# Mutating a minibinder against gamma-glutamylcyclotransferase

The target is a gamma-glutamylcyclotransferase from Mycosphaerellales, possibly one domain of it. The site spans strands and neighbouring loops and helices, mixing hydrophobic and charged side chains.

Target sequence: MQGPKVSRNDTVDTSRRFSELYFGYASNLSPAAMKGRCPDSLFCGLARLENWKWQINSTQYGNIIPSEGNVVYGSLFFLSPRDEAGLDESEGVPWLYEKRTVEVERVGADGKGTGQRVSTMTYVDVQRTDEGTIMPDYIVWINKAIRDAKPYGLPDEYVQKYVRPYIPPISKEDEDRDLIAVRVMAPRHRGID

The binder has 63 residues and meets the site with two helices and the loop between them.

Starting binder: MSKKTREERLEEINELFEEAQKLEEKLKEVQGGKDPSEGLIDEEKSKPFIKKFNKIFDILLEL

Structure prediction before any mutation:
Amino acid sequence: MQGPKVSRNDTVDTSRRFSELYFGYASNLSPAAMKGRCPDSLFCGLARLENWKWQINSTQYGNIIPSEGNVVYGSLFFLSPRDEAGLDESEGVPWLYEKRTVEVERVGADGKGTGQRVSTMTYVDVQRTDEGTIMPDYIVWINKAIRDAKPYGLPDEYVQKYVRPYIPPISKEDEDRDLIAVRVMAPRHRGID
Amino acid sequence: MSKKTREERLEEINELFEEAQKLEEKLKEVQGGKDPSEGLIDEEKSKPFIKKFNKIFDILLEL
């Protein structure tokens, strides 16, 4: 008599199925950068998070904090378990960033809300909310993310109001040069969003 | 018809996720190797891919 038939785990690689919806708002605002970090991931458009505000905190990297009347735009991704585990590690969970569930509104290519609200995971530094100055080699990654997200509806007014106070703009030529230099000299933005 | 369980809805999401990944790979082939995360060139051919992840959002709203 044969024992029970093979369990689901013996025939299905569950590490590559769906685990989580993720909202990336700094370097992971770039769909292209995310695809390199998370090969199973699927970019599914932009969203906005009301009553939060974008900042560079004292660690010199991107963060978001609760802030009535303000807004954060980001990119949504479907993640697999293996990609979520890799992100958790690179984000230094739980001692650098903590995982939070937030409600975001999906936005269309015109940057306007669609009315569809969804719960999503995001990474938040709840311990270090003081303002800081961006790590210099990170400037290029944020500018790349802004450029990459623009065709999907990232509003210029959002970038000017909330991001540019921290992030000087750079030319496309300088961005391309600086991305080559950063990838050679430094780890891939140390996994910090 | 009986109400779908949370587990059954999650399995539907997994099937859609797998199908969307396959459509993404097909789009990359159609775009001459350009990954869709770098841009979607053909809007009509992208519609089935977009439809798949929109269905995932519909299920997530019910959970």
């Amino acid at each position: 008599m044969q024992g029970p038939k093979v369990s689901r785990n013996d025939t299905v690689d569950t590490s590559r199925r769906f685990s989580e919806l993720y909202f990336g708002y700094a370097s992971n605002l770039s769909p292209a950068a995310m695809k390199g970090r998370c090969p199973d991931s699927l970019f599914c458009g932009l969203a906005r998070l009301e009553n939060w505000k974008w900042q560079i905190n004292s660690t010199q990297y991107g963060n978001i904090i609760p802030s009535e009347g303000n807004v954060v735009y980001g990119s949504l991704f479907f993640l697999s378990p293996r990609d979520e585990a890799g992100l958790d590690e690179s984000e230094g969970v739980p001692w650098l960033y903590e995982k939070r569930t937030v409600e975001v509104e999906r936005v269309g290519a015109d940057g306007k809300g669609t009315g569809q609200r969804v719960s999503t995971m995001t990474y938040v530094d709840v311990q270090r909310t003081d303002e800081g100055t961006i790590m210099p080699d990170y400037i290029v990654w944020i500018n790349k993310a802004i450029r990459d997200a623009k065709p999907y509806g990232l509003p210029d007014e959002y970038v000017q109001k909330y991001v540019r106070p921290y992030i000087p703009p750079i030319s496309k030529e300088d961005e391309d040069r600086d991305l080559i230099a950063v990838r050679v000299m430094a780890p891939r933005h140390r996994g910090i969003d | 018809m009986s109400k779908k369980t949370r587990e059954e809805r999650l399995e539907e999401i997994n099937e859609l996720f797998e199908e969307a990944q396959k459509l993404e790979e097909k789009l990359k082939e159609v775009q001459g190797g350009k990954d869709p995360s770098e841009g979607l060139i053909d809007e009509e051919k992208s519609k089935p891919f977009i439809k798949k992840f929109n269905k995932i959002f519909d299920i997530l709203l019910e959970l």

All structures and effects on binding here are a model's estimates, not measurements. Each variant is built on, and compared with, the best design so far.

## E15A/D35R/F57V

Binder E15 has no steady contact, loop residue D35 rests against target K35, and F57, on the second helix, nestles among target L21, C44, L76, F78, R106 and V118. With these mutations, would binding be expected to suffer?

Prediction: Yes, it would suffer.

A15 and R35 hold no contact, and V57 reaches only C44. Valine probably underfills the ring's space, though placing arginine near a lysine may also hurt.

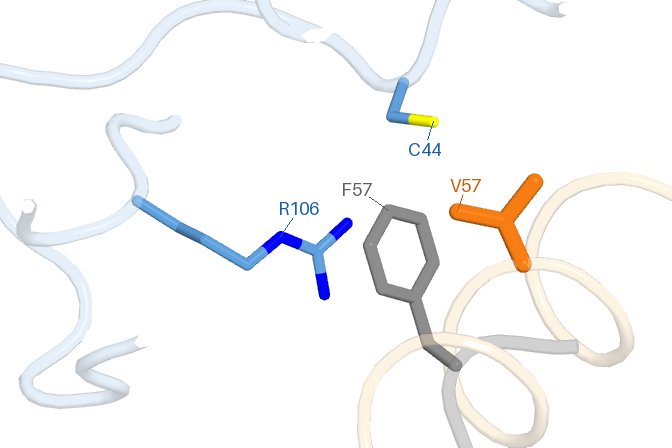
F57V near target C44 and R106, with the old binder overlaid on the new pose (old side chain gray, new orange, target residues blue). Only one of the repeated predictions is pictured each time, with dashes for its possible hydrogen bonds; the text follows the consensus of the predictions, so the two can differ.

## E11H/I56V/F57T

Binder E11 forms a salt bridge with target R17, I56 leans on target F78, and F57 fills its broad hydrophobic patch. Claim: this variant is a better predicted binder. Agree or disagree?

Prediction: Disagree; it binds far worse.

H11 and V56 lose their partners, and T57 keeps only C44 and F78, although binder L61 picks up C44. Losing both a charge pair and hydrophobic bulk plausibly explains the drop.

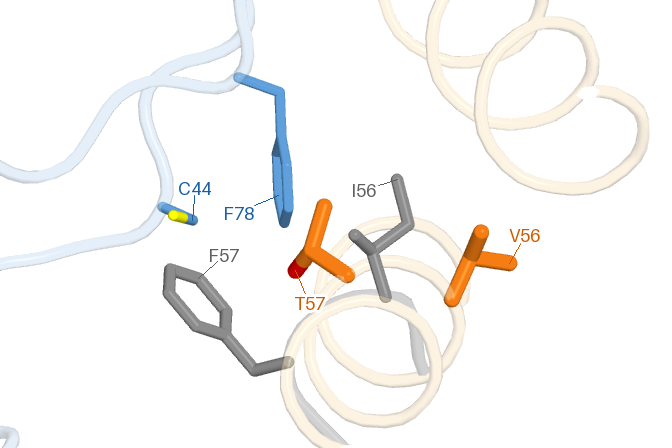
F57T and I56V near target C44 and F78, with the old binder overlaid on the new pose.

## E11S/F17I/F57L

Alongside E11 and F57, this changes binder F17, which lies on the first helix against target R17, F18, L42 and F78. True or false: the variant would outperform the best design so far in the model.

Prediction: False, it would fall far behind.

The model cannot place the binder reliably. Hydrophobic replacements may be too small to stand in for both rings, but the E11 mutation shares the suspicion.

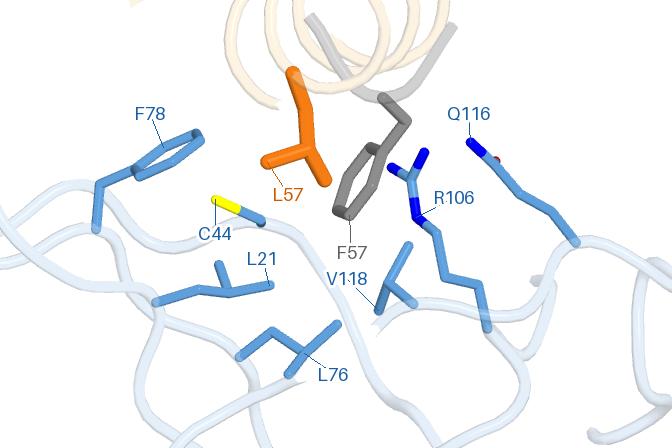
F57L with target L21, C44, L76, F78, R106, Q116 and V118.

## P36I

Binder P36, in the loop, only grazes target Y152. Is predicted binding weaker or stronger with isoleucine here?

Prediction: Weaker.

The I36 backbone gains a hydrogen bond to Y152, so contacts do not explain the loss. Proline's rigidity may help shape the loop.

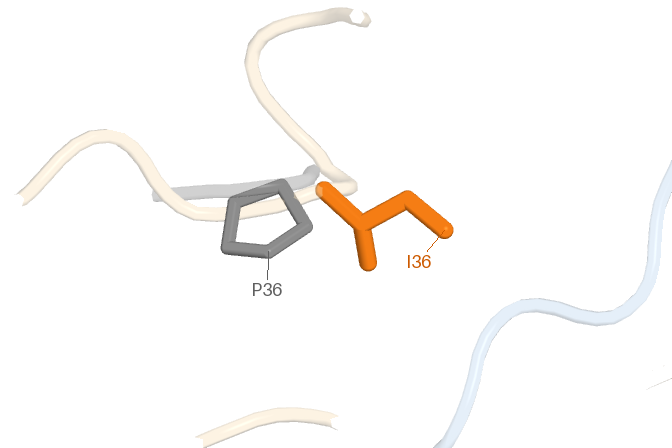
P36I, with no target residue close enough to draw.

## I13V/D35G/L61P

Binder I13 touches target F18, D35 touches target K35, and L61, near the second helix's end, touches target Q116 and V118. Do these mutations weaken or strengthen modelled binding?

Prediction: Neither; it is about steady, so the starting design stays.

V13 still reaches F18, while G35 and P61 lose their contacts. Binder L60 gains F18, and binder E24 slips off target L42. The contacts at 35 and 61 appear dispensable, at least in this combination.

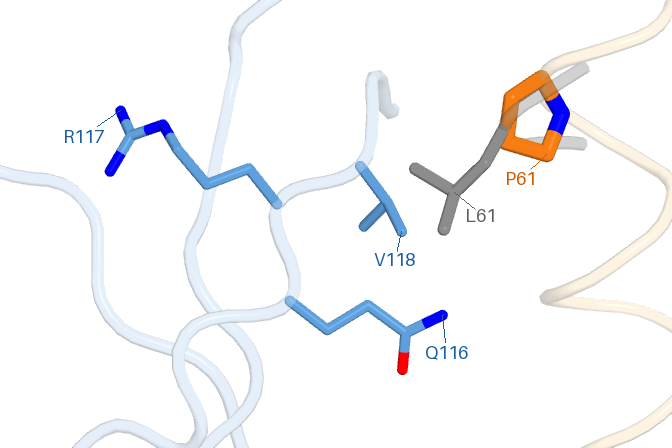
L61P with target Q116, R117 and V118.

## F17I/Q21E/S37E

Binder F17 spans target R17, F18, L42 and F78. Q21 hydrogen-bonds to the target D40 backbone and touches L42, while S37 lies against target P31 and K35. Would these mutations harm predicted binding?

Prediction: Yes, severely.

I17 keeps only F18 and F78, and E37 has no steady partner. E21 trades the old contacts for a salt bridge with R17, while binder E11 loses its own and L61 leaves V118. The new charge pair apparently cannot offset these losses.

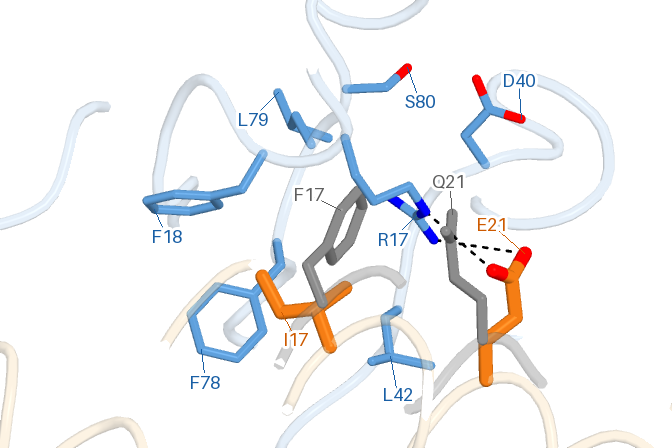
F17I and Q21E with target R17, F18, D40, L42, F78, L79 and S80.

## I13L/F17T/F53D

Binder I13 and F17 both touch target F18, and F53, on the second helix, covers target C44 and F78. Claim: this variant binds better in the model. Agree or disagree?

Prediction: Disagree; it binds much worse.

No trustworthy arrangement emerges. Replacing aromatic rings with threonine and a charged aspartate probably leaves the hydrophobic surface poorly covered.

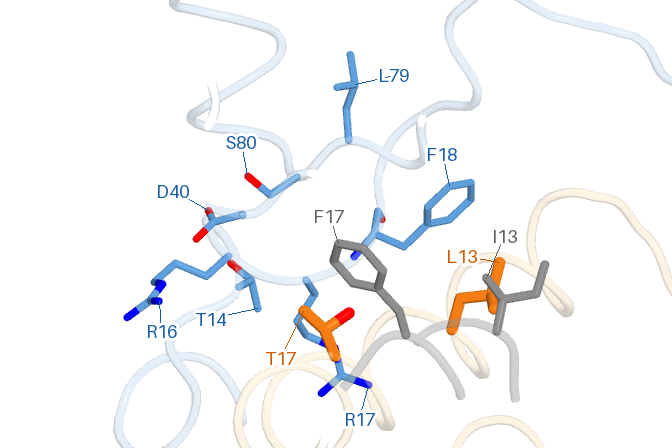
F17T and I13L, overlaid on the earlier design's pose, with target T14, R16, R17, F18, D40, L79 and S80.

## I13V/N14W/L60F

Binder I13 contacts target F18, N14 rests on target R17 and hydrogen-bonds to the F18 backbone, and L60 skims target F18, L21 and F78. True or false: this variant is expected to outperform the best design so far.

Prediction: False, it would underperform badly.

The binder's position becomes uncertain. Since I13V appeared in a neutral variant, crowding by the large new rings or loss of the N14 hydrogen bond seems likelier to blame.

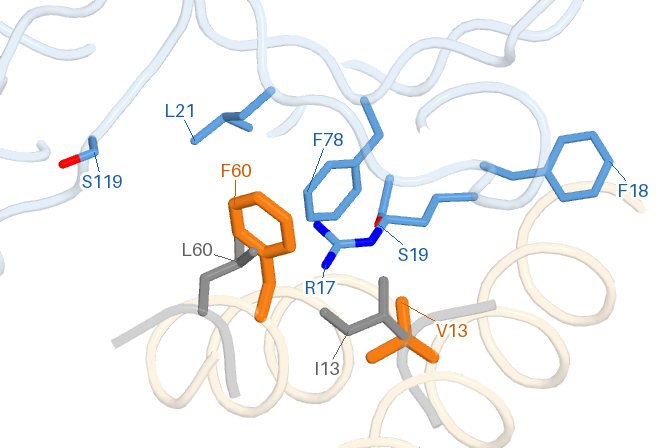
L60F and I13V with target R17, F18, S19, L21, F78 and S119.

## N14P

Here only binder N14, the partner of target R17 and the F18 backbone, changes. Weaker or stronger in the model?

Prediction: Much weaker.

The model settles on no convincing complex. Proline lacks asparagine's side-chain amide and tends to break helices, and either could be responsible.

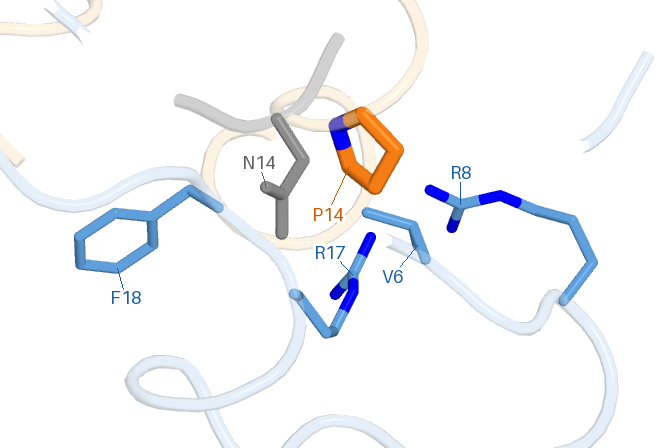
N14P with target V6, R8, R17 and F18.

## F53H/D58E/L60A

Binder F53 sits on target C44 and F78, D58 brushes target Q116, and L60 lightly meets F18, L21 and F78. Do these mutations weaken or strengthen predicted binding?

Prediction: They weaken it greatly.

H53 shifts to target L42 and hydrogen-bonds to the F43 backbone. E58 and A60 make no lasting contact, and binder E24 loses L42. A polar ring may be a poor cover for C44 and F78, though its effect is not isolated.

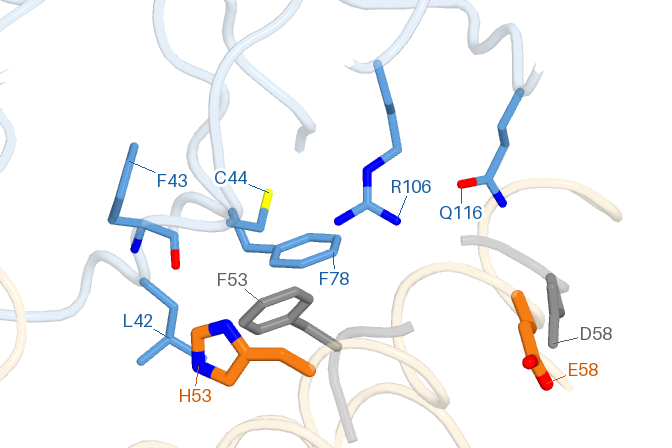
F53H and D58E with target L42, F43, C44, F78, R106 and Q116.

## N14E

Binder N14, against target R17 and F18, becomes negatively charged. Would binding be expected to suffer?

Prediction: Yes, it would suffer.

E14 touches target R16 and R17, forms a salt bridge with R16, and hydrogen-bonds to the R17 and F18 backbones. Binder E38 also gains target A32. Yet binder E11 loses its salt bridge with R17, suggesting that the added contacts disturb a more useful arrangement.

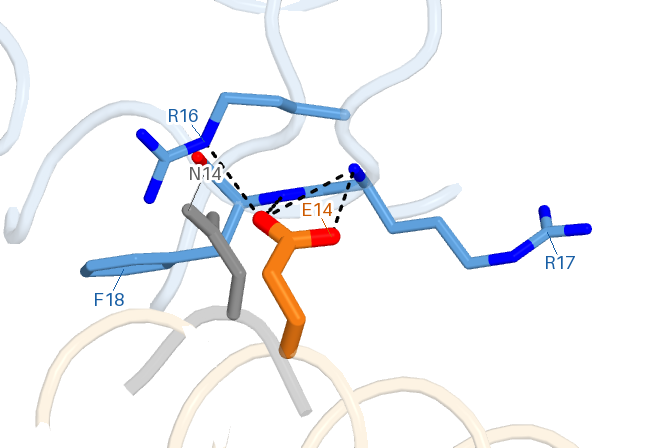
N14E with target R16, R17 and F18.

## F53I

Binder F53, over target C44 and F78, becomes smaller and branched. Claim: this is a better predicted binder. Agree or disagree?

Prediction: Agree, it binds better, and F53I is carried forward.

I53 keeps C44 and F78 and adds target L42, while binder L60 settles against target F18. An aliphatic side chain probably fits better than the ring, letting the helix sit more snugly.

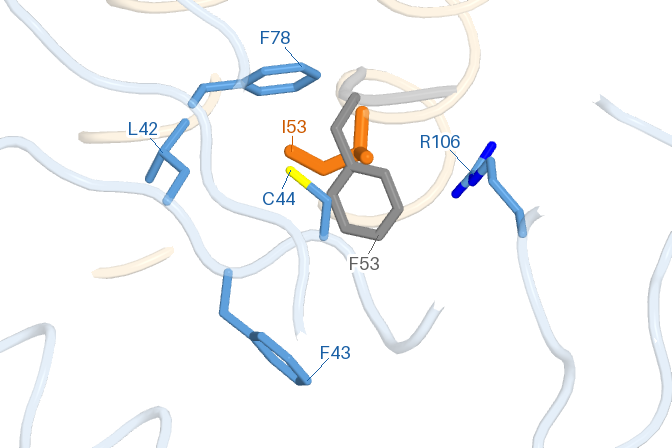
F53I with target L42, F43, C44, F78 and R106.

## I53T/L60A/L61A

Binder I53 now touches target L42, C44 and F78, L60 touches F18, and L61 touches Q116 and V118. True or false: this variant would beat the F53I design in the model.

Prediction: False, it would underperform.

T53 retains only F78, and neither alanine holds a contact. Shrinking all these side chains likely removes too much hydrophobic surface from the second helix.

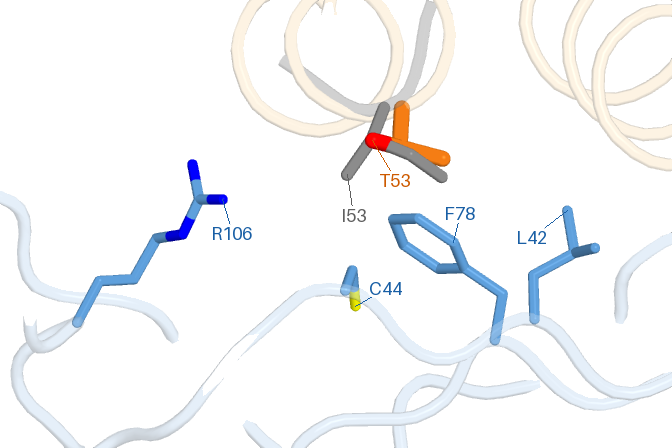
I53T with target L42, C44, F78 and R106.

## V30L/K51E/I53L

Binder V30, on the first helix, and K51, on the second, have no stable target contacts. I53 covers target L42, C44 and F78. Is modelled binding weaker or stronger?

Prediction: Stronger, and all three mutations are carried forward.

L53 has the same partners, L30 and E51 still have none, and binder D35 gains contact with target K35. The contacts explain little. Leucine's preference for helices may help, but no single mutation can take the credit.

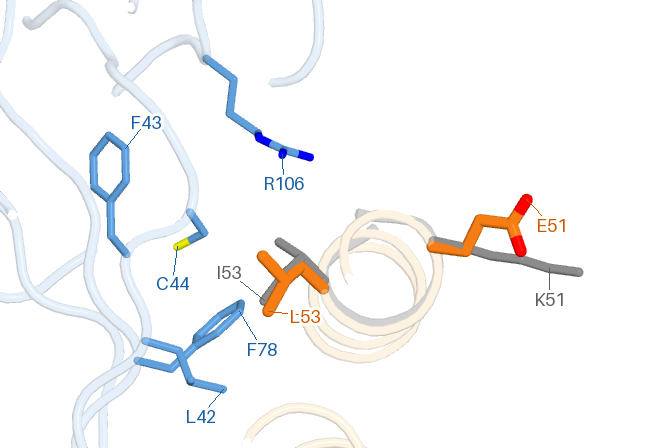
I53L and K51E with target L42, F43, C44, F78 and R106.

## L40P

Binder L40, in the loop, has no steady partner on the target. Does proline here weaken or strengthen predicted binding?

Prediction: Neither; it is about level, and the mutation is not kept.

P40 meets target P151 and Y152, the binder P36 backbone hydrogen-bonds to Y152, and the S37 backbone bonds to that of target A32. Meanwhile binder D35 loses K35 and L53 loses C44, so the gains and losses may cancel.

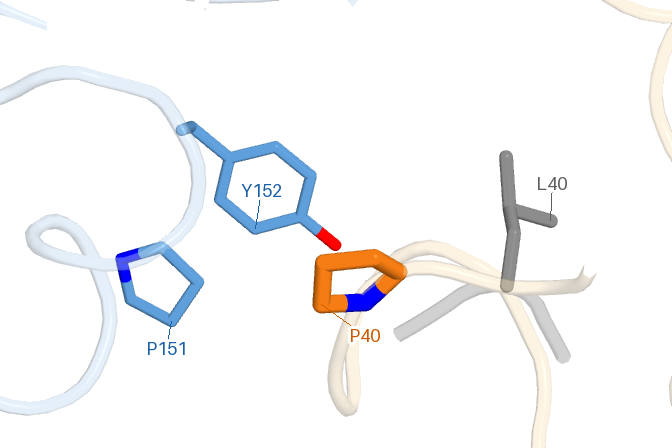
L40P with target P151 and Y152.

## The resulting design

The best design overall is V30L/K51E/F53L relative to the start. It is predicted to bind better than the starting binder, with a confidently modelled interface.

Final binder: MSKKTREERLEEINELFEEAQKLEEKLKELQGGKDPSEGLIDEEKSKPFIEKLNKIFDILLEL

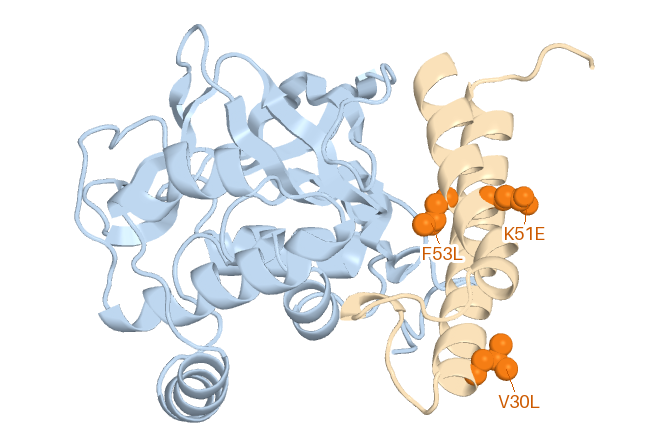
The final complex, with the target pale blue, the binder pale orange and side chains that differ from the start as orange spheres.

## What this target wants

The predictions favor hydrophobic cover around target F18, L42, C44 and F78. Keep phenylalanine at binder 17 and 57, since every variant replacing either fares worse, although always alongside other mutations. At binder 53, they favor isoleucine or leucine, with F53I the only gain traced to a single mutation. Binder I13, F49, I56 and L60 complete this surface.

Around it, they favor asparagine at binder 14 and keeping the salt bridge from E11 to target R17. The final model also pairs binder Q21 with the target D40 backbone, E24 with K35, and N54 with R106. Binder 35 and 61 appear more tolerant, while 36 prefers proline to isoleucine.

The predictions argue against small or polar residues on the hydrophobic face, against proline or glutamate at binder 14, and against assuming that an extra hydrogen bond or salt bridge means tighter binding.